Mutating an antibody against a Sphingomonas RES domain protein

The target is a RES domain-containing protein from Sphingomonas, possibly a single domain of it. The modelled site combines a short strand, neighbouring loops and a helical surface bearing both hydrophobic and charged side chains.

Target sequence: MRLWRISDWLTLDGVGGLTVGGRWHHAGRPIVYAADSSALALLEVLVHQHRAVRPAPYQLLEVEAPDDLAITDWPAGQDQHDAPFTADWGDAFLRAATTPLARVPSVIAPASWNYLLNPLHPDAARVRIVQAARWPWDARLFGRG

Starting antibody Fv: VH: QVQLQESGPGLVKPSETLSLTCTVSGFSIKENSIHWVRQAPGKGLEWLGVIQVTGKSDYNTPFTSRLTISVDTSKNQFSLKLSSVTAADTAVYYCARHQNLVLDHWGQGTLVTVSS VL: EIVLTQSPDFQSVTPKEKVTITCRASQSVSKILHWYQQKPDQSPKLLIKHANYLASGIPSRFSGSGSGTDFTLTINSLEAEDAATYYCQQMLEEPYTFGQGTKLEIK

Folding the sequences together gives this model.
């Protein structure tokens, strides 16, 4: 399957997760977030942009994950907006290390999925960056000033 | 249909090694981890350990020196070995499937009695 | 290690009554707490997952609630077949501990 990530780094080692937490993990473990589409990857970055000034071009990573990799699913019926629970659940996924990937809902785009890669899972090595390119931001995504 | 079945000897002598198998069907062992849980007669459930699809095992602290959990992927079988047993190891032993952070299917259990 | 303490240890109950069982964790387990039912001479059966979601095929008279350290299993109208021992389990982190169990008997 094809996944998409915006990052300045050409690795999937997830070392940023050691120092910075996110919706699906607390700081202290390596983790990689990837989206099920390039559009979702853009949206996930844009929700944290606070400036009218146009940022530098973004690096879009195309990631290939073989279809036979096992996936842990976000539990049905649970609230994906419950930030304490989402991060605790992601940490439990990382600690259990049962699967290399977890599938979680996007909280900003309905019917869209993000994937969590556990870089410490041995099968994580089968997930690879197959292409990377820099793209300019469309000016309309930011102020017109 | 997901099924797990434990098998092994009903009686083991003290100081010997308890050896059990869990045979599974209806799911891929490459996609799930298997947990072992035991229950002494009249007592509660005690988590023993887990084996990952990768072959990595993690054990509950009291058992780290005596417990070995392994997998034979060609046979869809998981094994538990507990060395140096005593009467305190008398229990029903269960294997259970880990799915999405839950033990969703359990075997029927097998009673092992440690007695001379 | 996260210790789970259930209350009560034992309860004798009348059919049709509401039954409440509690599970208290020694530290937060978020919502990563599950309930199992074990009838006499049977293996445990998954009842409720992630604090409040009924497992497939479980009657709606069962419900769960809680988050963090305090959790409740409720049986809203007890049936005779619900006579069993009930266990909570956390799967936030290893070792994946169980509560000591709550035994329900029918009066």
């Amino acid at each position: 399957m094809r996944l998409w990530r915006i990052s300045d780094w050409l690795t999937l080692d997830g070392v940023g997760g050691l120092t910075v937490g996110g919706r699906w993990h607390h700081a202290g473990r390596p983790i990689v977030y990837a989206a099920d589409s390039s559009a979702l990857a853009l949206l996930e970055v844009l929700v944290h942009q606070h400036r009218a000034v146009r940022p530098a071009p973004y690096q879009l990573l195309e990631v290939e994950a073989p279809d036979d990799l096992a996936i842990t699913d976000w539990p049905a019926g649970q609230d994906q907006h419950d930030a304490p629970f989402t991060a605790d659940w992601g940490d439990a996924f990382l600690r259990a290390a049962t699967t290399p990937l977890a599938r979680v809902p996007s909280v900003i785009a309905p019917a869209s999925w993000n994937y969590l890669l556990n870089p410490l899972h041995p099968d994580a090595a089968r997930v690879r960056i197959v292409q990377a390119a820099r793209w300019p931001w469309d000016a309309r995504l930011f102020g017109r000033g | 249909q997901v099924q797990l079945q434990e098998s092994g000897p009903g009686l083991v002598k003290p100081s010997e090694t308890l050896s059990l198998t869990c045979t599974v069907s209806g799911f891929s062992i490459k996609e799930n981890s298997i947990h072992w849980v035991r229950q002494a007669p009249g007592k509660g459930l005690e988590w023993l350990g887990v084996i990952q699809v990768t072959g990595k095992s993690d054990y509950n602290t009291p058992f780290t020196s005596r417990l070995t959990i392994s997998v034979d992927t060609s046979k869809n079988q998981f094994s538990l070995k507990l060395s140096s047993v005593t009467a305190a190891d008398t229990a029903v032993y269960y294997c259970a499937r880990h799915q999405n952070l839950v033990l969703d299917h359990w075997g029927q259990g097998t009673l092992v009695t440690v007695s001379s | 290690e996260i210790v789970l303490t259930q209350s009560p240890d034992f309860q004798s109950v009348t059919p049709k009554e509401k039954v409440t069982i509690t599970c208290r964790a020694s530290q937060s387990v978020s919502k990563i707490l599950h309930w199992y039912q074990q009838k006499p001479d049977q293996s445990p059966k998954l009842l409720i997952k992630h604090a409040n979601y009924l497992a497939s095929g479980i009657p709606s008279r069962f419900s769960g609630s809680g988050s963090g350290t305090d959790f409740t299993l409720t049986i809203n109208s007890l049936e005779a077949e619900d006579a069993a021992t009930y266990y909570c389990q956390q799967m936030l982190e290893e070792p994946y501990t169980f509560g000591q169990g709550t035994k329900l008997e029918i009066k």

Residues are numbered sequentially along each chain, not by an antibody scheme, and antibody positions are labelled heavy or light. All structures and outcomes here come from computed complexes and their interface ratings, not from measurements. Each mutant is built on and compared with the baseline, the best design so far.

1. Light Y96V shrinks a CDR-L3 tyrosine that only grazes target Ala96. The mutant ranks far worse and has no reliable pose. So faint a contact does not explain the loss, though the ring may support the surrounding antibody loops.

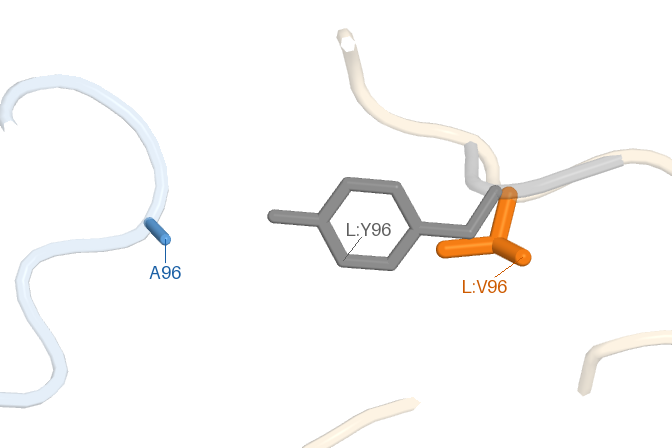
Light Y96V is laid onto the earlier pose, with the old side chain gray, the new one orange and target Ala96 blue. Only one of the repeated predictions is pictured each time, with dashes for its possible hydrogen bonds; a bond that most other predictions lack is treated as absent in the text.

2. Light L92Y replaces a CDR-L3 leucine whose backbone hydrogen-bonds to target Arg95. The modelled interface improves, and this becomes the baseline. Tyrosine keeps the bond and also rests against target Asp88, suggesting that its ring covers surface that leucine leaves unused.

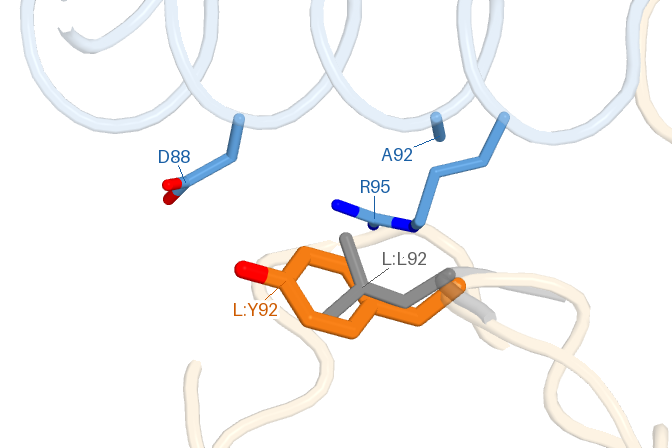
Light L92Y is shown with target Asp88, Ala92 and Arg95.

3. Light K31I + H50L changes two loops. The CDR-L1 lysine forms a salt bridge with target Asp82 and lies against Phe85, while the CDR-L2 histidine touches target Pro75 and Gln78, bonding to the latter through its own backbone. The interface deteriorates sharply, leaving no dependable pose. Losing the salt bridge is a plausible cause, but this pair cannot separate the two effects.

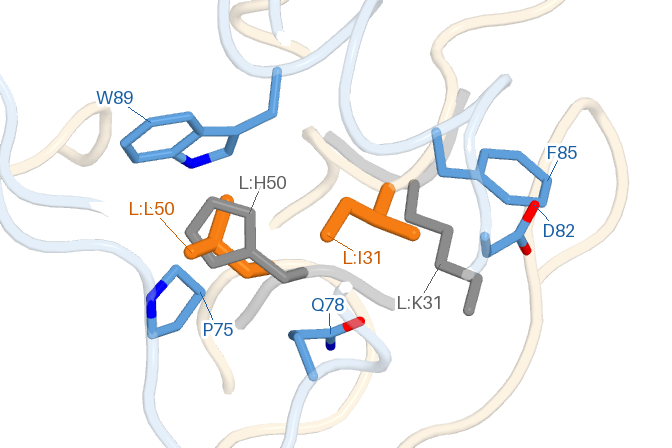
Light K31I + H50L appears with target Pro75, Gln78, Asp82 and Phe85.

4. Heavy Q52E + light Y53F alters a CDR-H2 glutamine that hydrogen-bonds to the target's Ala96 backbone and touches its Thr98, and a CDR-L2 tyrosine lying over target Ala76 and Gly77. The pair ranks far worse and cannot be placed with confidence. Glutamate lacks glutamine's hydrogen-bond donor, which may matter here, although either mutation could contribute.

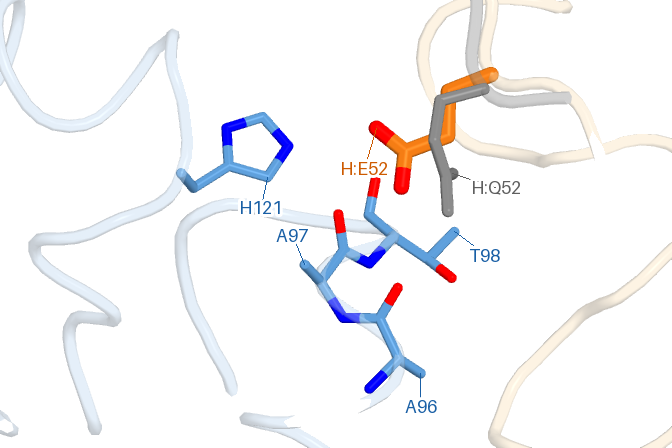
Heavy Q52E is shown with target Ala96, Ala97, Thr98 and His121.

5. Light N52K + Y53F removes the same tyrosine's hydroxyl and replaces the adjacent asparagine, which hydrogen-bonds to target Gln78. The modelled interface deteriorates. Lysine only brushes that glutamine, phenylalanine shifts to target Gly77 and Gln78, and light His50 loses its packing against Gln78. This loop seems to need a precise fit, but neither mutation is isolated.

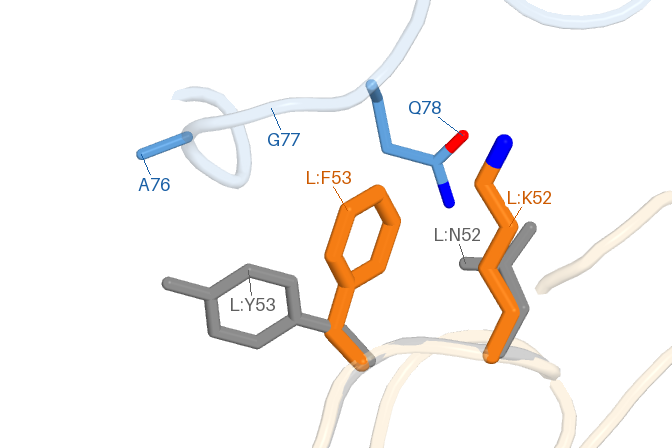
Light N52K + Y53F appears with target Ala76, Gly77 and Gln78.

6. Light S30D swaps a CDR-L1 serine that touches and hydrogen-bonds to target Asp88. The result ranks far worse, with no trustworthy pose. Putting a carboxylate where a hydroxyl faced an acidic residue probably trades a hydrogen bond for repulsion.

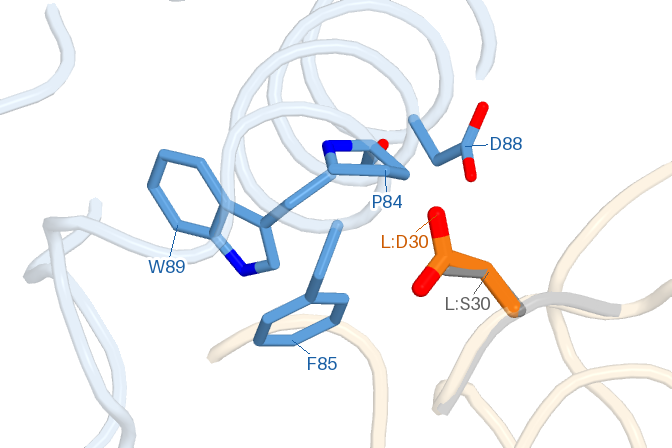
Light S30D is laid onto the earlier pose beside target Pro84, Phe85, Asp88 and Trp89.

7. Light Y92S + E93K replaces the tyrosine that meets target Asp88 and Arg95, along with a glutamate resting against that arginine. The interface deteriorates severely, and no convincing pose emerges. Serine gives up the ring and lysine may repel the arginine, so either could be responsible.

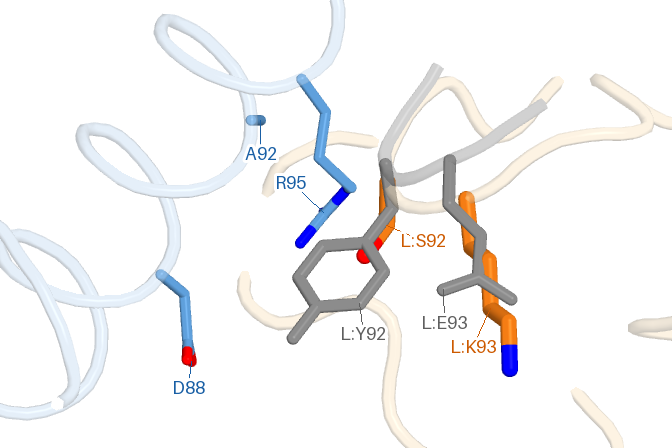
Light Y92S + E93K is shown with target Asp88, Ala92 and Arg95.

8. Light A55E + E93D changes a CDR-L2 alanine with no consistent target contact and shortens the glutamate beside target Arg95. This mutant ranks better, and both mutations are carried forward. Light Asp93 keeps the contact and adds a salt bridge to the arginine. Light Glu55 finds no steady partner, and heavy Gln52 loses its contact with target Thr98. The shorter acid may position its charge better, though its contribution is not tested alone.

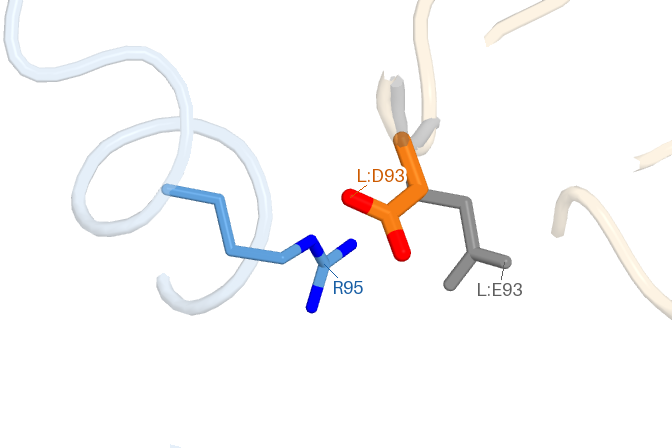
Light E93D appears with target Arg95.

9. Light K31I, now by itself, replaces the lysine that pairs with target Asp82 and leans on Phe85. It ranks far worse and yields no reliable pose. This mutation is therefore damaging even without light H50L, probably because isoleucine can supply hydrophobic surface but no complementary charge.

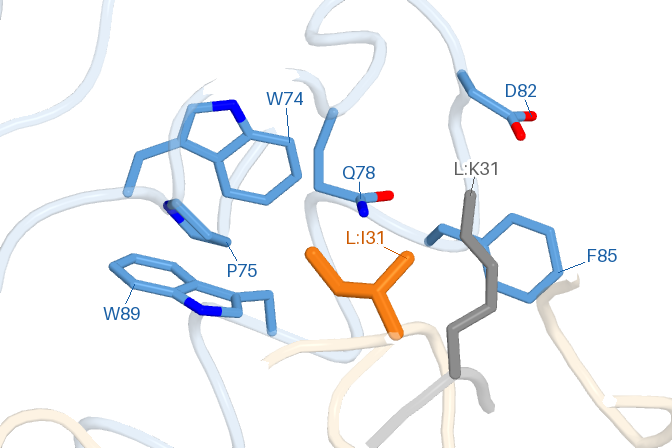
Light K31I is shown with target residues including Asp82, Phe85 and Trp89.

10. Light Y92E replaces the tyrosine, which in this baseline lies against target Asp88 and Arg95 and retains its backbone bond to the arginine. The modelled interface deteriorates greatly, and the pose becomes uncertain. Glutamate likely sacrifices ring packing while bringing negative charge near target Asp88.

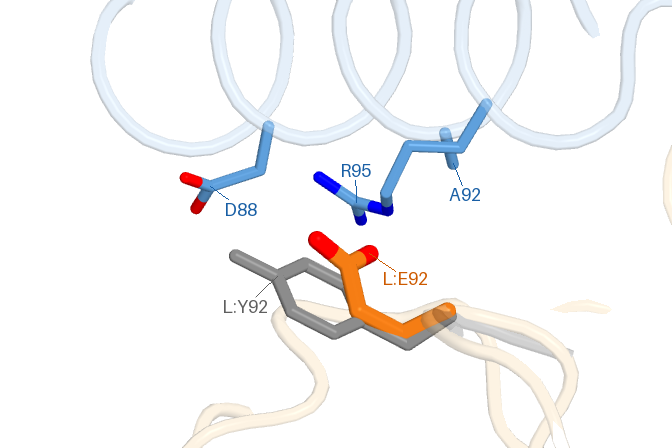
Light Y92E is laid onto the earlier pose with target Asp88, Ala92 and Arg95.

11. Light I32D changes a CDR-L1 isoleucine that sits against target Trp89. The mutant ranks far worse, without a credible pose. A likely reason is that aspartate removes a hydrophobic contact and is costly to shield from water beside an aromatic ring.

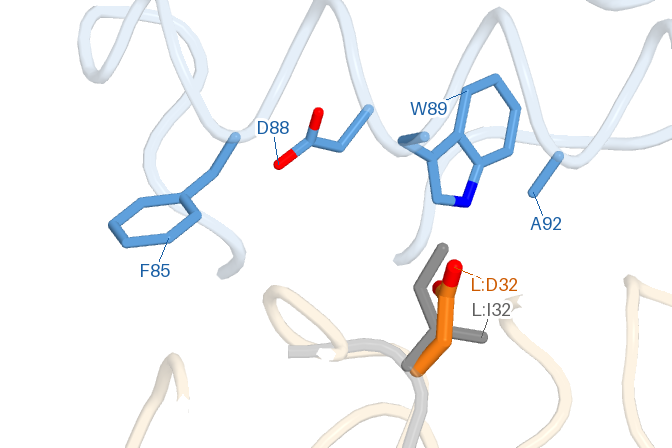
Light I32D appears with target Phe85, Asp88, Trp89 and Ala92.

12. Light Y92D puts a shorter acid in place of the tyrosine touching target Asp88 and Arg95. It ranks worse, though less drastically than the glutamate mutant. Aspartate retains the backbone bond and forms a salt bridge with target Arg95, which may partly offset the lost packing. Gaining a salt bridge does not guarantee a better interface.

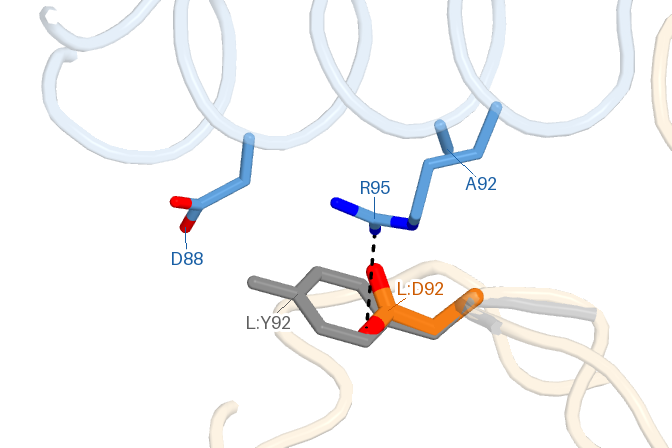
Light Y92D is shown with target Asp88, Ala92 and Arg95.

13. Heavy N100P replaces a CDR-H3 asparagine that contacts target Thr72 and Asp73 and hydrogen-bonds to the latter's backbone. A large deterioration follows, with no dependable pose. Proline cannot reproduce the amide's bond to the strand and may also distort the loop.

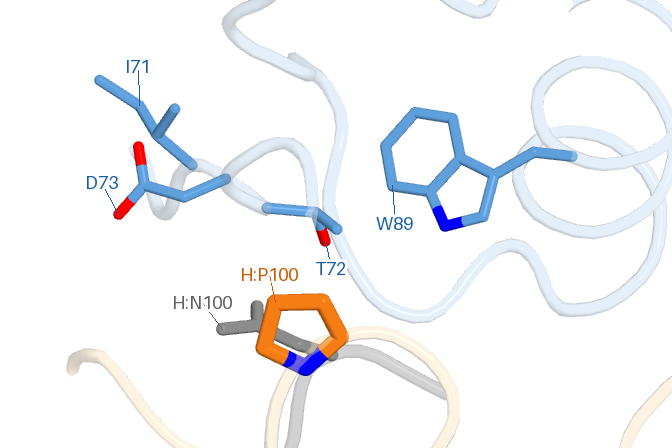
Heavy N100P appears with target Ile71, Thr72, Asp73 and Trp89.

14. Heavy S33I + light D93K changes a CDR-H1 serine that skims target Thr98 and the aspartate paired with target Arg95. The combination ranks far worse, and its placement is unresolved. Both mutants with lysine at light 93 fare badly, consistent with repulsion from the arginine, but each carries a second mutation.

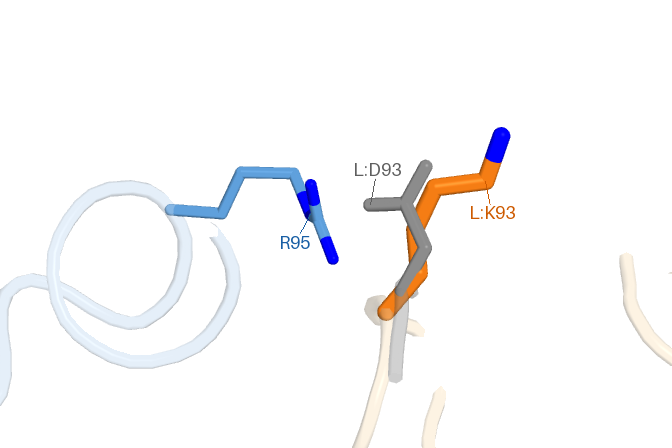
Light D93K is shown with target Arg95.

15. Light N52L + Y92E replaces the asparagine bonded to target Gln78 and the tyrosine against target Asp88 and Arg95. The interface deteriorates steeply, giving no reliable pose. Light Y92E alone does the same, so little can be learned about the leucine.

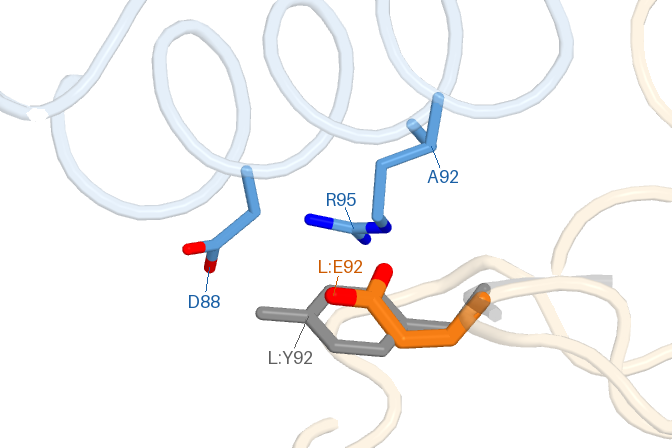
Light Y92E is overlaid on the earlier pose near target Asp88, Ala92 and Arg95.

16. Heavy E31Q + H98N alters a CDR-H1 glutamate touching target Ala70 and a CDR-H3 histidine in faint contact with target Ala96 and Thr98. The modelled interface improves, and both mutations join the baseline. Heavy Gln31 keeps its contact and gains a hydrogen bond to the target's Ile71 backbone. Heavy Asn98 only grazes target Thr98, to which heavy Gln52 now hydrogen-bonds. The new amide at heavy 31 plausibly supplies a donor that glutamate lacks, but the gain belongs to the pair.

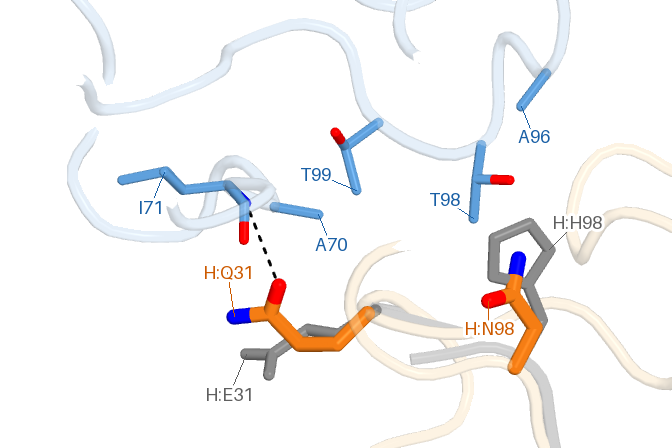
Heavy E31Q + H98N appears with target Ala70, Ile71, Ala96 and Thr98.

17. Heavy Q31M + L101Y replaces that glutamine at target Ala70 and Ile71, and a CDR-H3 leucine nestled against target Trp89 and Ala92. The mutant ranks far worse. It adopts a different pose, with methionine brushing target Leu10 and Thr11, and tyrosine contacting target Asp13, Pro30, Pro119 and Leu120 and bonding to the Asp13 backbone. Tyrosine may be too bulky for the original site, and methionine cannot keep the amide's bond.

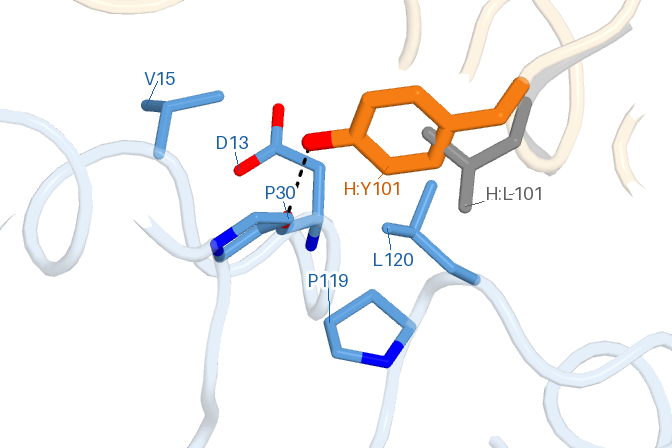
Heavy L101Y is shown near target Asp13, Pro30, Pro119 and Leu120, with the old antibody laid onto the new pose.

The best design is mutant 16, which carries heavy E31Q + H98N and light A55E + L92Y + E93D. It ranks far better than the starting antibody, and its interface is predicted with confidence.

Final antibody Fv: VH: QVQLQESGPGLVKPSETLSLTCTVSGFSIKQNSIHWVRQAPGKGLEWLGVIQVTGKSDYNTPFTSRLTISVDTSKNQFSLKLSSVTAADTAVYYCARNQNLVLDHWGQGTLVTVSS VL: EIVLTQSPDFQSVTPKEKVTITCRASQSVSKILHWYQQKPDQSPKLLIKHANYLESGIPSRFSGSGSGTDFTLTINSLEAEDAATYYCQQMYDEPYTFGQGTKLEIK

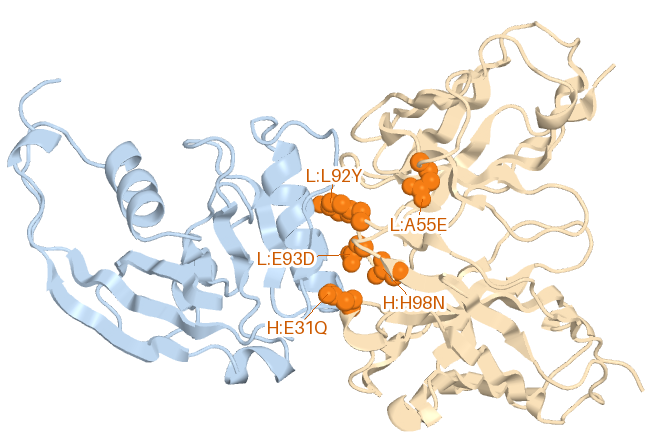
The final complex shows the target in pale blue, the antibody in pale orange and the side chains that differ from the start as orange spheres.

Against this target, the predictions favor light-chain residues matched to the charged side chains: lysine at light 31 for target Asp82, a small hydroxyl at light 30 for target Asp88, and an acid, apparently best as aspartate, at light 93 for target Arg95. At light 92, tyrosine ranks above leucine and both acids. Target Trp89 is covered by the aliphatic side chains of light Ile32 and heavy Leu101.

Around these, the favored model uses neutral amides. Heavy Gln31, Asn100 and Gln52 bond to the target backbone at Ile71, Asp73 and Ala96, respectively, while light Asn52 bonds to target Gln78, with light His50 and Tyr53 lying along the same target loop. The predictions argue against acids at light 30, 32 and 92, loss of the charge at light 31, proline at heavy 100 and valine in place of light Tyr96. Lysine at light 93, glutamate at heavy 52 and tyrosine at heavy 101 also look unfavorable, though that evidence comes only from paired mutations.